# Shaping a nanobody against ClpS

The target is ClpS, the ATP-dependent Clp protease adapter protein of Acidipropionibacterium jensenii: MSQPVDGPQAAEVLVGPRCSLPAGEPTAQRLEQHEPEWTTVVWDDPINLMSYVSRVFATYFGYPRPKAHELMIQVHNEGSAVVATGSREEMETAVSGMHSYGLWATLGRVGR

The starting binder is a nanobody (VHH): QVQLAETGGGLVQPGGARTLSCAASESVSRFLVIGWYRQAPGKPRELVAEIFRNGGIEYGDSLKGRFTISRDNAANTVNLQMNNLAPEDTALYYCNAILRRFGRPNQYWGQGTQVTVSS

In silico complex, binder last:
């Protein structure tokens, strides 16, 4: 279940080098104040039951069931939801995790 | 046409242990998720434990580590080991599963097995 090229188009468009910038700005000040740059986006998929999706969010991310349910409702109603944010590596891992549960997920970027 | 059959219920004393077993008409390794829910009289049905096809496991919030779910592919069962049982564990225990067939996921329930914890 590798992440295909077509899935991360939004991430590639939004990507800047959001890791720390050792050339010319090694300061912890910017990094300490910077919000997480990457997201895991789960997309609505007609082949998955809503109850299954909610149970996956609770299990994988450890979310309380009301939060998992709200995210599932957002996926269903809006076609997608940002289910987690964090570093690029963490979100790539989360995308792979969602794929292992059979959900459609892509890597995105905070803020667009 | 998926059938789920629960066994192992019955009367048990407080502090006791019991293992419930769910036998399925499909290979247990094919379900997207399979596990256990319970419903006590006058209360909503709640998750007890479930195991996903990829091996992920989720437990209900109120169980405090007393219950363990496992999938036995050789016996084709999903088992719930319940330890240190208390009267509040008295409930009808249901096997529940989701299976995708022909691209269509469906949810299935067993008929339930009663566990009664009393002195």
């Amino acid at each position: 279940m590798s992440q295909p090229v077509d899935g991360p188009q939004a991430a590639e468009v939004l990507v800047g080098p959001r890791c720390s910038l050792p050339a010319g700005e090694p300061t912890a000040q910017r990094l300490e104040q910077h919000e997480p740059e990457w997201t895991t986006v789960v997309w609505d998929d007609p082949i998955n039951l809503m109850s299954y999706v909610s149970r996956v969010f609770a299990t994988y991310f450890g979310y309380p069931r009301p939060k998992a349910h709200e995210l599932m409702i957002q996926v269903h109603n809006e076609g997608s939801a940002v289910v987690a944010t964090g570093s690029r590596e963490e979100m790539e891992t989360a995308v792979s995790g969602m794929h292992s549960y059979g959900l459609w997920a892509t890597l995105g970027r905070v803020g667009r | 046409q998926v059938q789920l059959a629960e066994t192992g219920g019955g009367l048990v004393q407080p502090g006791g242990a019991r293992t419930l077993s769910c036998a399925a008409s499909e290979s247990v390794s094919r379900f997207l998720v399979i596990g256990w829910y319970r419903q006590a009289p006058g209360k909503p049905r709640e998750l007890v434990a479930e195991i996903f096809r990829n091996g992920g496991i989720e437990y209900g919030d109120s169980l405090k580590g007393r219950f363990t779910i496992s999938r036995d592919n050789a016996a084709n069962t999903v088992n719930l080991q319940m330890n240190n049982l208390a009267p509040e564990d008295t409930a009808l225990y249901y096997c529940n599963a989701i299976l995708r067939r022909f691209g269509r996921p469906n949810q299935y329930w067993g008929q339930g097995t009663q566990v009664t914890v009393s002195s």

The site on ClpS comprises helical residues Ser51, Tyr52, Arg55, Val56, Thr59, Arg65, Ser100 and Tyr101, and loop residues Ile47, Asn48 and Leu49. Below, target residues are labelled as such and all others are the nanobody's, numbered sequentially rather than by an antibody scheme.

All structures and binding effects are computed, not measured, and may be mistaken. Each mutant is built on the baseline, the best design so far, which changes only where stated.

## Mutant 1

With Pro105Ile, predicted binding drops. Pro105, in CDR3, rests against target Ile47, Asn48 and Leu49. The mutant has no reliable pose, but a branched side chain may fit this loop less well than proline's compact ring.

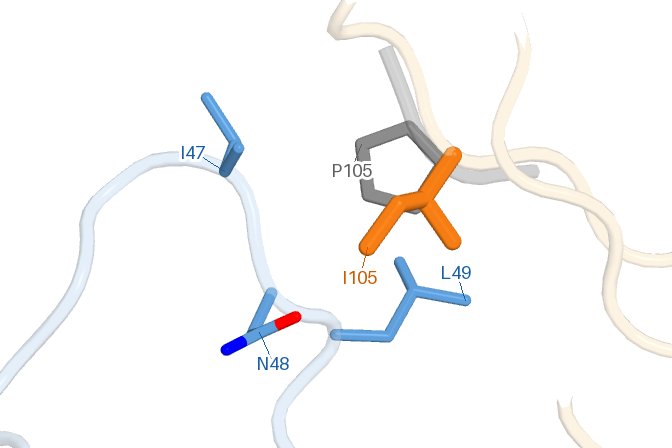
Pro105Ile beside target Ile47, Asn48 and Leu49, with the old side chain gray, the new one orange and target residues blue. Throughout, dashed lines are the polar contacts of just the one model drawn; the text goes by what most predictions agree on, which may be fewer bonds.

## Mutant 2

The mutant with Asn54Trp, Ile57Gln and Asn106Trp is modelled as a severely compromised binder. Asn54, in CDR2, hydrogen-bonds to target Ser100 and lies against target Tyr101; the other two positions only graze ClpS. No dependable pose emerges, though tryptophan may be too large to reproduce asparagine's bond.

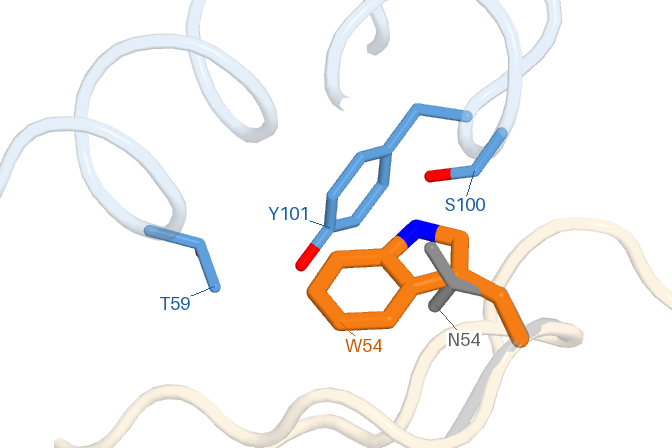
Asn54Trp on the baseline pose, near target Ser100 and Tyr101.

## Mutant 3

With Glu50Tyr and Asn106Val, predicted binding trails the baseline by far. Glu50, in CDR2, forms a salt bridge with target Arg55, while Asn106 only brushes target Leu49. The new pose is uncertain, but neutral tyrosine cannot preserve that charge pair.

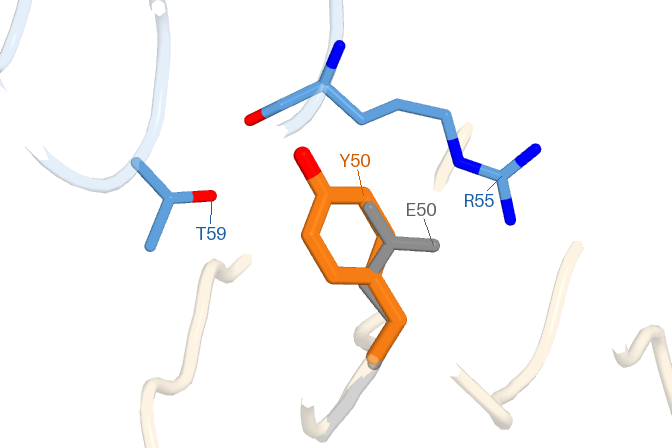
Glu50Tyr on the baseline pose, near target Arg55 and Thr59.

## Mutant 4

With Phe52Val, Glu58Gly and Tyr59Gly in CDR2, predicted binding is much weaker. Phe52 nestles among target Tyr52, Arg55, Val56, Thr59 and Tyr101. Target Arg65 pairs with Glu58 and bonds to the Tyr59 backbone. The mutant cannot be placed reliably; valine may underfill the ring's space, although no replacement is isolated.

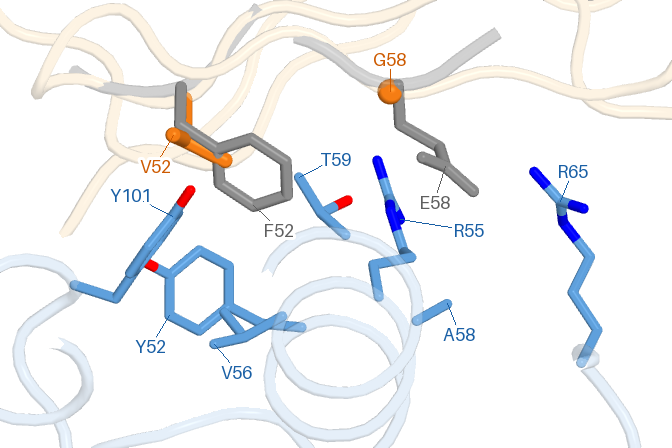
Phe52Val and Glu58Gly on the baseline pose, near target Tyr52, Arg55, Arg65 and Tyr101.

## Mutant 5

The predicted effect of Glu50Gln, Gly56Pro and Tyr59Phe is strongly negative, and the pose is unresolved. Glutamine keeps glutamate's shape but lacks the charge for target Arg55. Proline also restricts CDR2 where Gly56 skims target Tyr101, so either could matter. Phenylalanine could in principle retain the backbone bond to target Arg65.

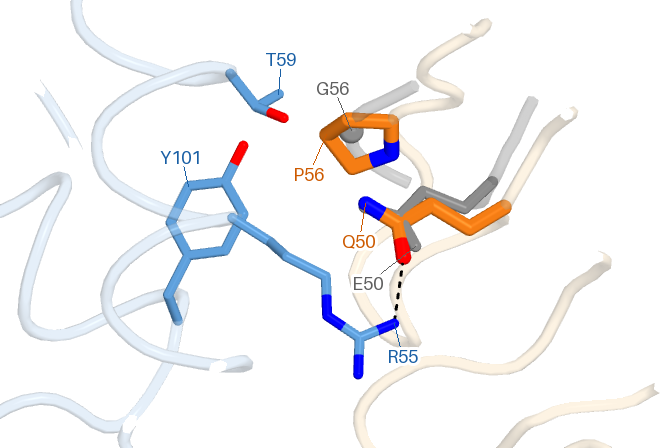
Glu50Gln and Gly56Pro near target Arg55, Thr59 and Tyr101.

## Mutant 6

The binder carrying Leu32Ile, Asn96Lys and Arg100Leu shows a large predicted loss of affinity. Leu32, in CDR1, leans on target Tyr52, while CDR3's Asn96 and Arg100 hydrogen-bond to target Arg55 and Asn48, respectively. No trustworthy pose results. Lysine may repel the target arginine, and leucine's side chain cannot hydrogen-bond.

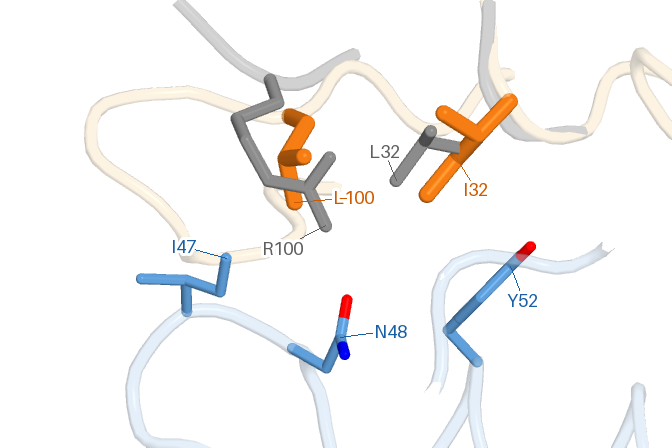
Arg100Leu and Leu32Ile on the baseline pose, near target Ile47, Asn48 and Tyr52.

## Mutant 7

With Leu32Tyr and Phe52Asp, modelled binding falls sharply. Both original side chains touch target Tyr52. The new arrangement is uncertain, but tyrosine adds bulk and aspartate puts a charge into a largely hydrophobic patch, where shedding water would be costly.

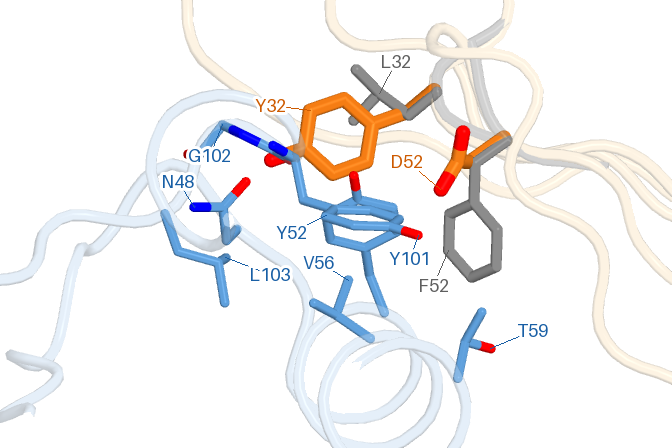
Phe52Asp and Leu32Tyr on the baseline pose, near target Tyr52, Val56 and Tyr101.

## Mutant 8

The Glu58Arg mutant is modelled as an improved binder and becomes the baseline. Glu58 touches target Thr59 and pairs with target Arg65; arginine gives up that salt bridge and lies along target Ala58 and Thr59. Framework Tyr37 also loses its packing against target Arg55. These contacts do not readily explain the gain, but the old bridge appears dispensable.

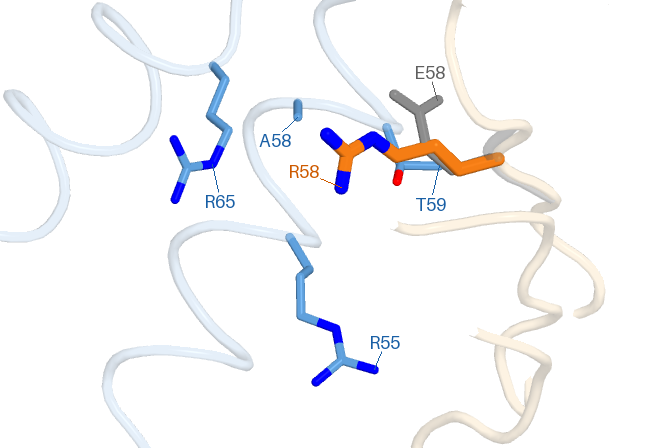
Glu58Arg near target Arg55, Ala58, Thr59 and Arg65.

## Mutant 9

Predicted binding by the Leu32Gln mutant falls far short of the baseline, without a settled pose. A polar amide is probably a poorer partner than leucine's hydrocarbon for the ring of target Tyr52.

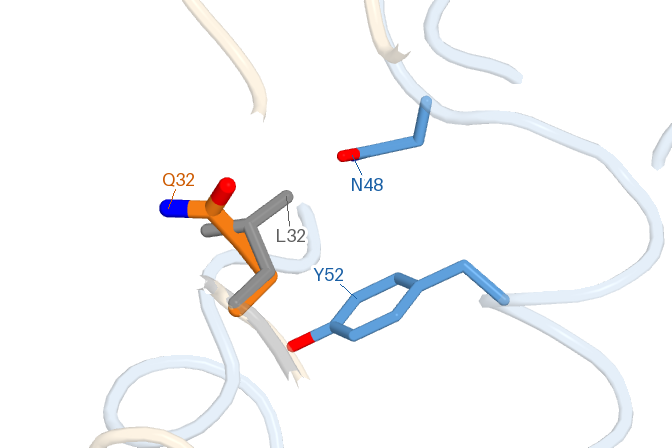
Leu32Gln on the baseline pose, near target Asn48 and Tyr52.

## Mutant 10

With Val33Trp in place, binding is expected to be much weaker. Val33, in CDR1, also contacts target Tyr52. The mutant finds no convincing placement, perhaps because the indole ring needs more room than this position offers.

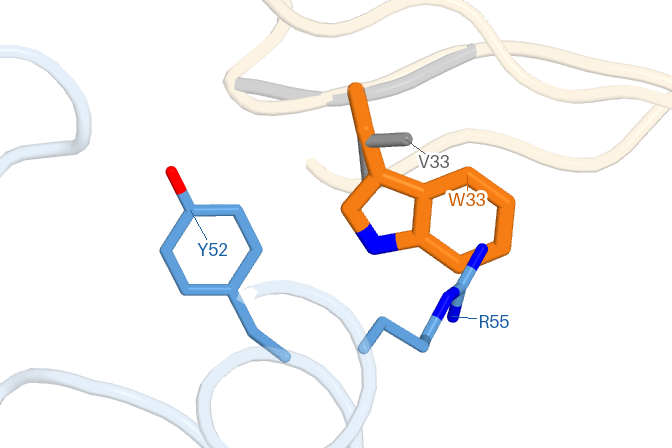
Val33Trp on the baseline pose, near target Tyr52 and Arg55.

## Mutant 11

The predicted effect of Val33Leu and Pro105Ala is positive, and both are carried forward. Leu33 keeps the contact with target Tyr52 and also reaches target Arg55. Ala105 exchanges proline's loop packing for a backbone-to-backbone hydrogen bond with target Ile47; unlike proline, alanine has a backbone NH to offer. Either replacement could account for the gain.

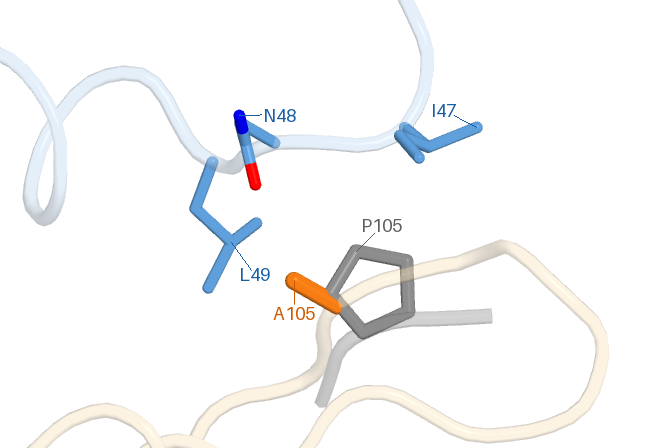
Pro105Ala near target Ile47, Asn48 and Leu49.

## Mutant 12

The binder carrying Phe102Ser and Gln107Glu in CDR3 shows a predicted gain in affinity and becomes the baseline. Position 102 makes no lasting contact before or after. Gln107 hydrogen-bonds to target Arg55, whereas Glu107 forms a salt bridge with it and hydrogen-bonds to target Ser51. Charge pairing is a plausible cause, though this pair does not isolate it.

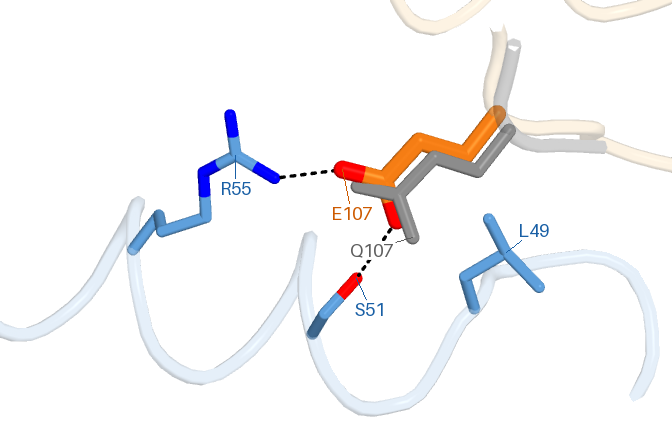
Gln107Glu near target Leu49, Ser51 and Arg55.

## Mutant 13

With Leu32Phe, Leu33Ile and Glu107Ser, predicted binding drops steeply and the pose becomes uncertain. Both leucines against target Tyr52 change shape, and serine cannot form the salt bridge with target Arg55. Their separate costs are unknown.

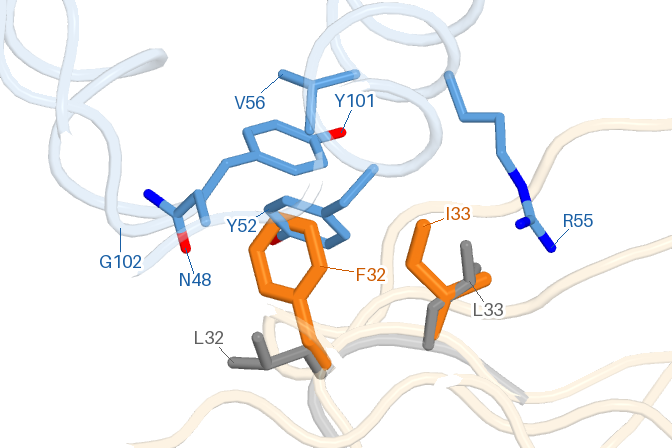
Leu32Phe and Leu33Ile on the baseline pose, near target Tyr52 and Arg55.

## Mutant 14

The mutant with Gly56Leu, Gly103Phe and Asn106Met is predicted to be a far poorer binder. The original residues make only glancing contacts, with target Thr59 and Tyr101, Ile47, and Leu49, respectively. With no reliable pose, contacts offer little explanation; the glycines may allow loop shapes that larger residues resist.

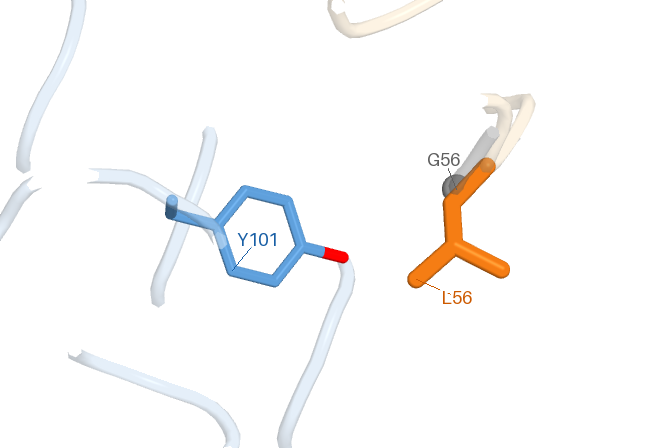
Gly56Leu near target Tyr101.

## Mutant 15

With Phe31Tyr, Arg58Gly and Asn106Gly, predicted binding surpasses the baseline, and all three are kept. Position 31 still has no persistent contact, and position 106 still grazes target Leu49. Arg58 packs against target Ala58 and Thr59 and hydrogen-bonds to the latter, but sits near the like charge of target Arg55. Glycine retains only a light touch on target Thr59, while Glu50 gains packing on target Arg55 and a salt bridge with target Arg65. Relieved repulsion may contribute, although the replacements cannot be separated.

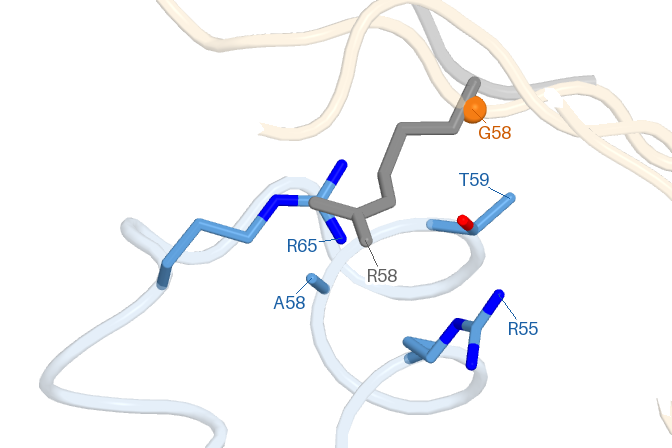
Arg58Gly near target Arg55, Ala58, Thr59 and Arg65.

## Mutant 16

With Phe52Leu, Ile98Val and Glu107Tyr, modelled binding is much weaker. Leu52 keeps target Thr59 and Tyr101 and adds target Tyr60, but loses target Tyr52, Arg55 and Val56. In CDR3, Val98 keeps target Tyr52 but no longer reaches target Leu49. Tyr107 trades its bonds to target Ser51 and Arg55 for contacts with target Leu49 and Tyr52. Asn54 also loses its hold. New contacts elsewhere apparently fail to compensate.

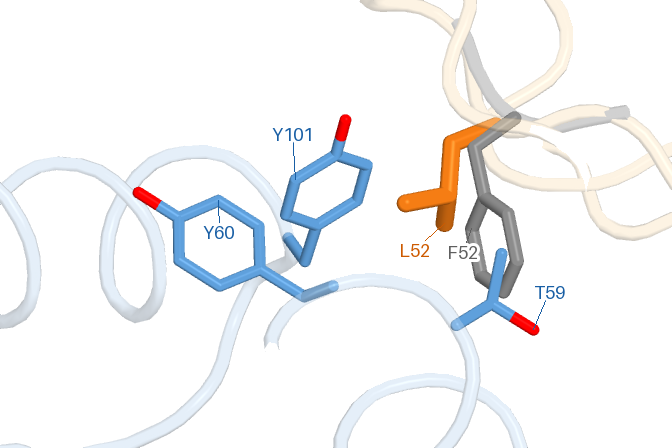
Phe52Leu near target Thr59, Tyr60 and Tyr101, with the old binder laid onto the new pose.

## Mutant 17

The predicted effect of Glu107Arg is strongly negative. The hydrogen bond to target Ser51 survives, but the salt bridge with target Arg55 goes. Tyr37 and Asn96 also lose that arginine, and Glu50 loses target Arg65. Reversing the charge probably unsettles the surrounding polar network.

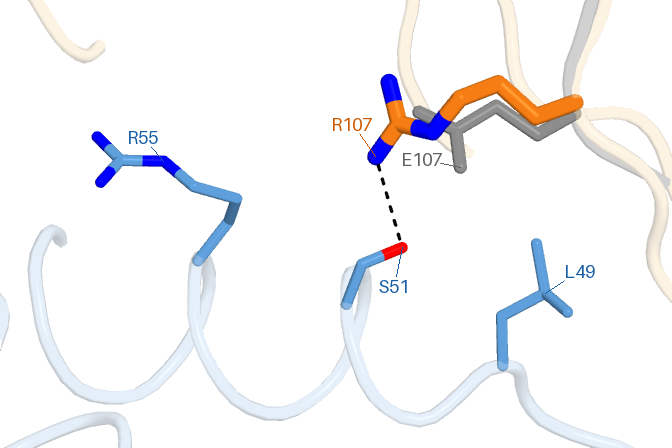
Glu107Arg near target Leu49, Ser51 and Arg55.

## Mutant 18

The Gly56Phe mutant shows a large predicted loss of affinity. Phenylalanine packs against target Tyr101, which glycine only skims, and Tyr37 gains a hydrogen bond to target Arg55. However, Glu50 loses target Arg65, and Asn54 loses its bond to the target Ser100 backbone. A side chain here may distort CDR2, consistent with the proline and leucine mutants.

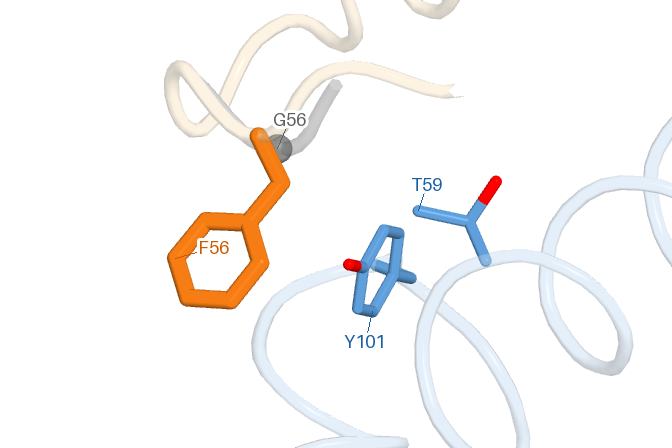
Gly56Phe near target Thr59 and Tyr101.

## Mutant 19

With Leu32Gln, Asn54Tyr and Ala105Trp, predicted binding drops sharply. Gln32 still touches target Tyr52, but this replacement has already fared poorly alone. Tyr54 rests on target Ser100, losing asparagine's hydrogen bonds and its contact with target Tyr101. Trp105 spreads from target Leu49 onto target Ile47, Asn48 and Tyr52, while Arg100 loses the loop. The added bulk may displace better interactions.

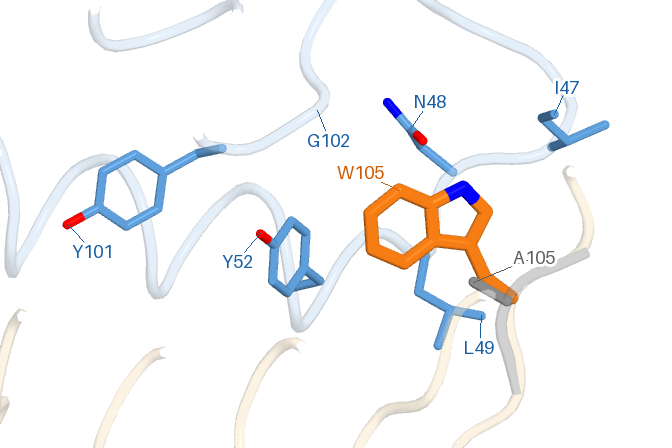
Ala105Trp near target Ile47, Asn48, Leu49 and Tyr52, with the old binder laid onto the new pose.

## What ClpS wants from a binder

The best design is mutant 15: QVQLAETGGGLVQPGGARTLSCAASESVSRYLLIGWYRQAPGKPRELVAEIFRNGGIGYGDSLKGRFTISRDNAANTVNLQMNNLAPEDTALYYCNAILRRSGRAGEYWGQGTQVTVSS

It carries Phe31Tyr, Val33Leu, Glu58Gly, Phe102Ser, Pro105Ala, Asn106Gly and Gln107Glu. Its interface is modelled with confidence, and its predicted binding is far better than the starting nanobody's.

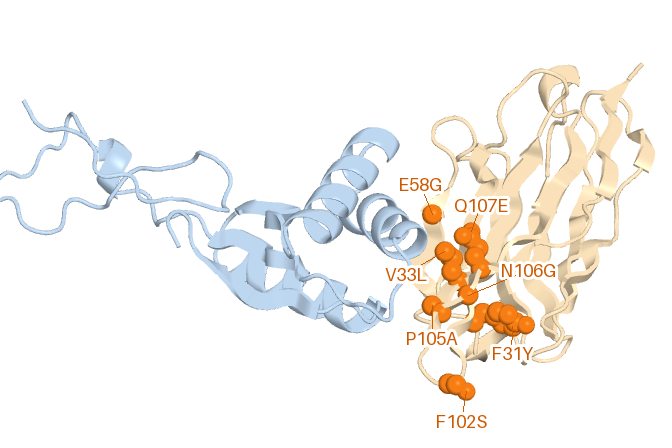
The final complex, with ClpS pale blue, the nanobody pale orange and side chains differing from the start as orange spheres.

The predictions favor a closely fitted hydrophobic group around target Tyr52: Leu32, Leu33, Ile98 and the aromatic Phe52, which also reaches target Val56 and Tyr101. They favor acidic Glu50 and Glu107 against target Arg55, supported by Asn96 and Tyr37, with Glu50 also reaching target Arg65. At the edges, Asn54 and Arg100 supply hydrogen bonds to target Ser100 and Asn48, and small residues suit positions 56, 58 and 105. Several of these preferences rest only on combined replacements.

Single replacements give the clearest warnings: the predictions disfavor polar glutamine at 32, tryptophan at 33, phenylalanine at 56, isoleucine at 105 and positively charged arginine at 107.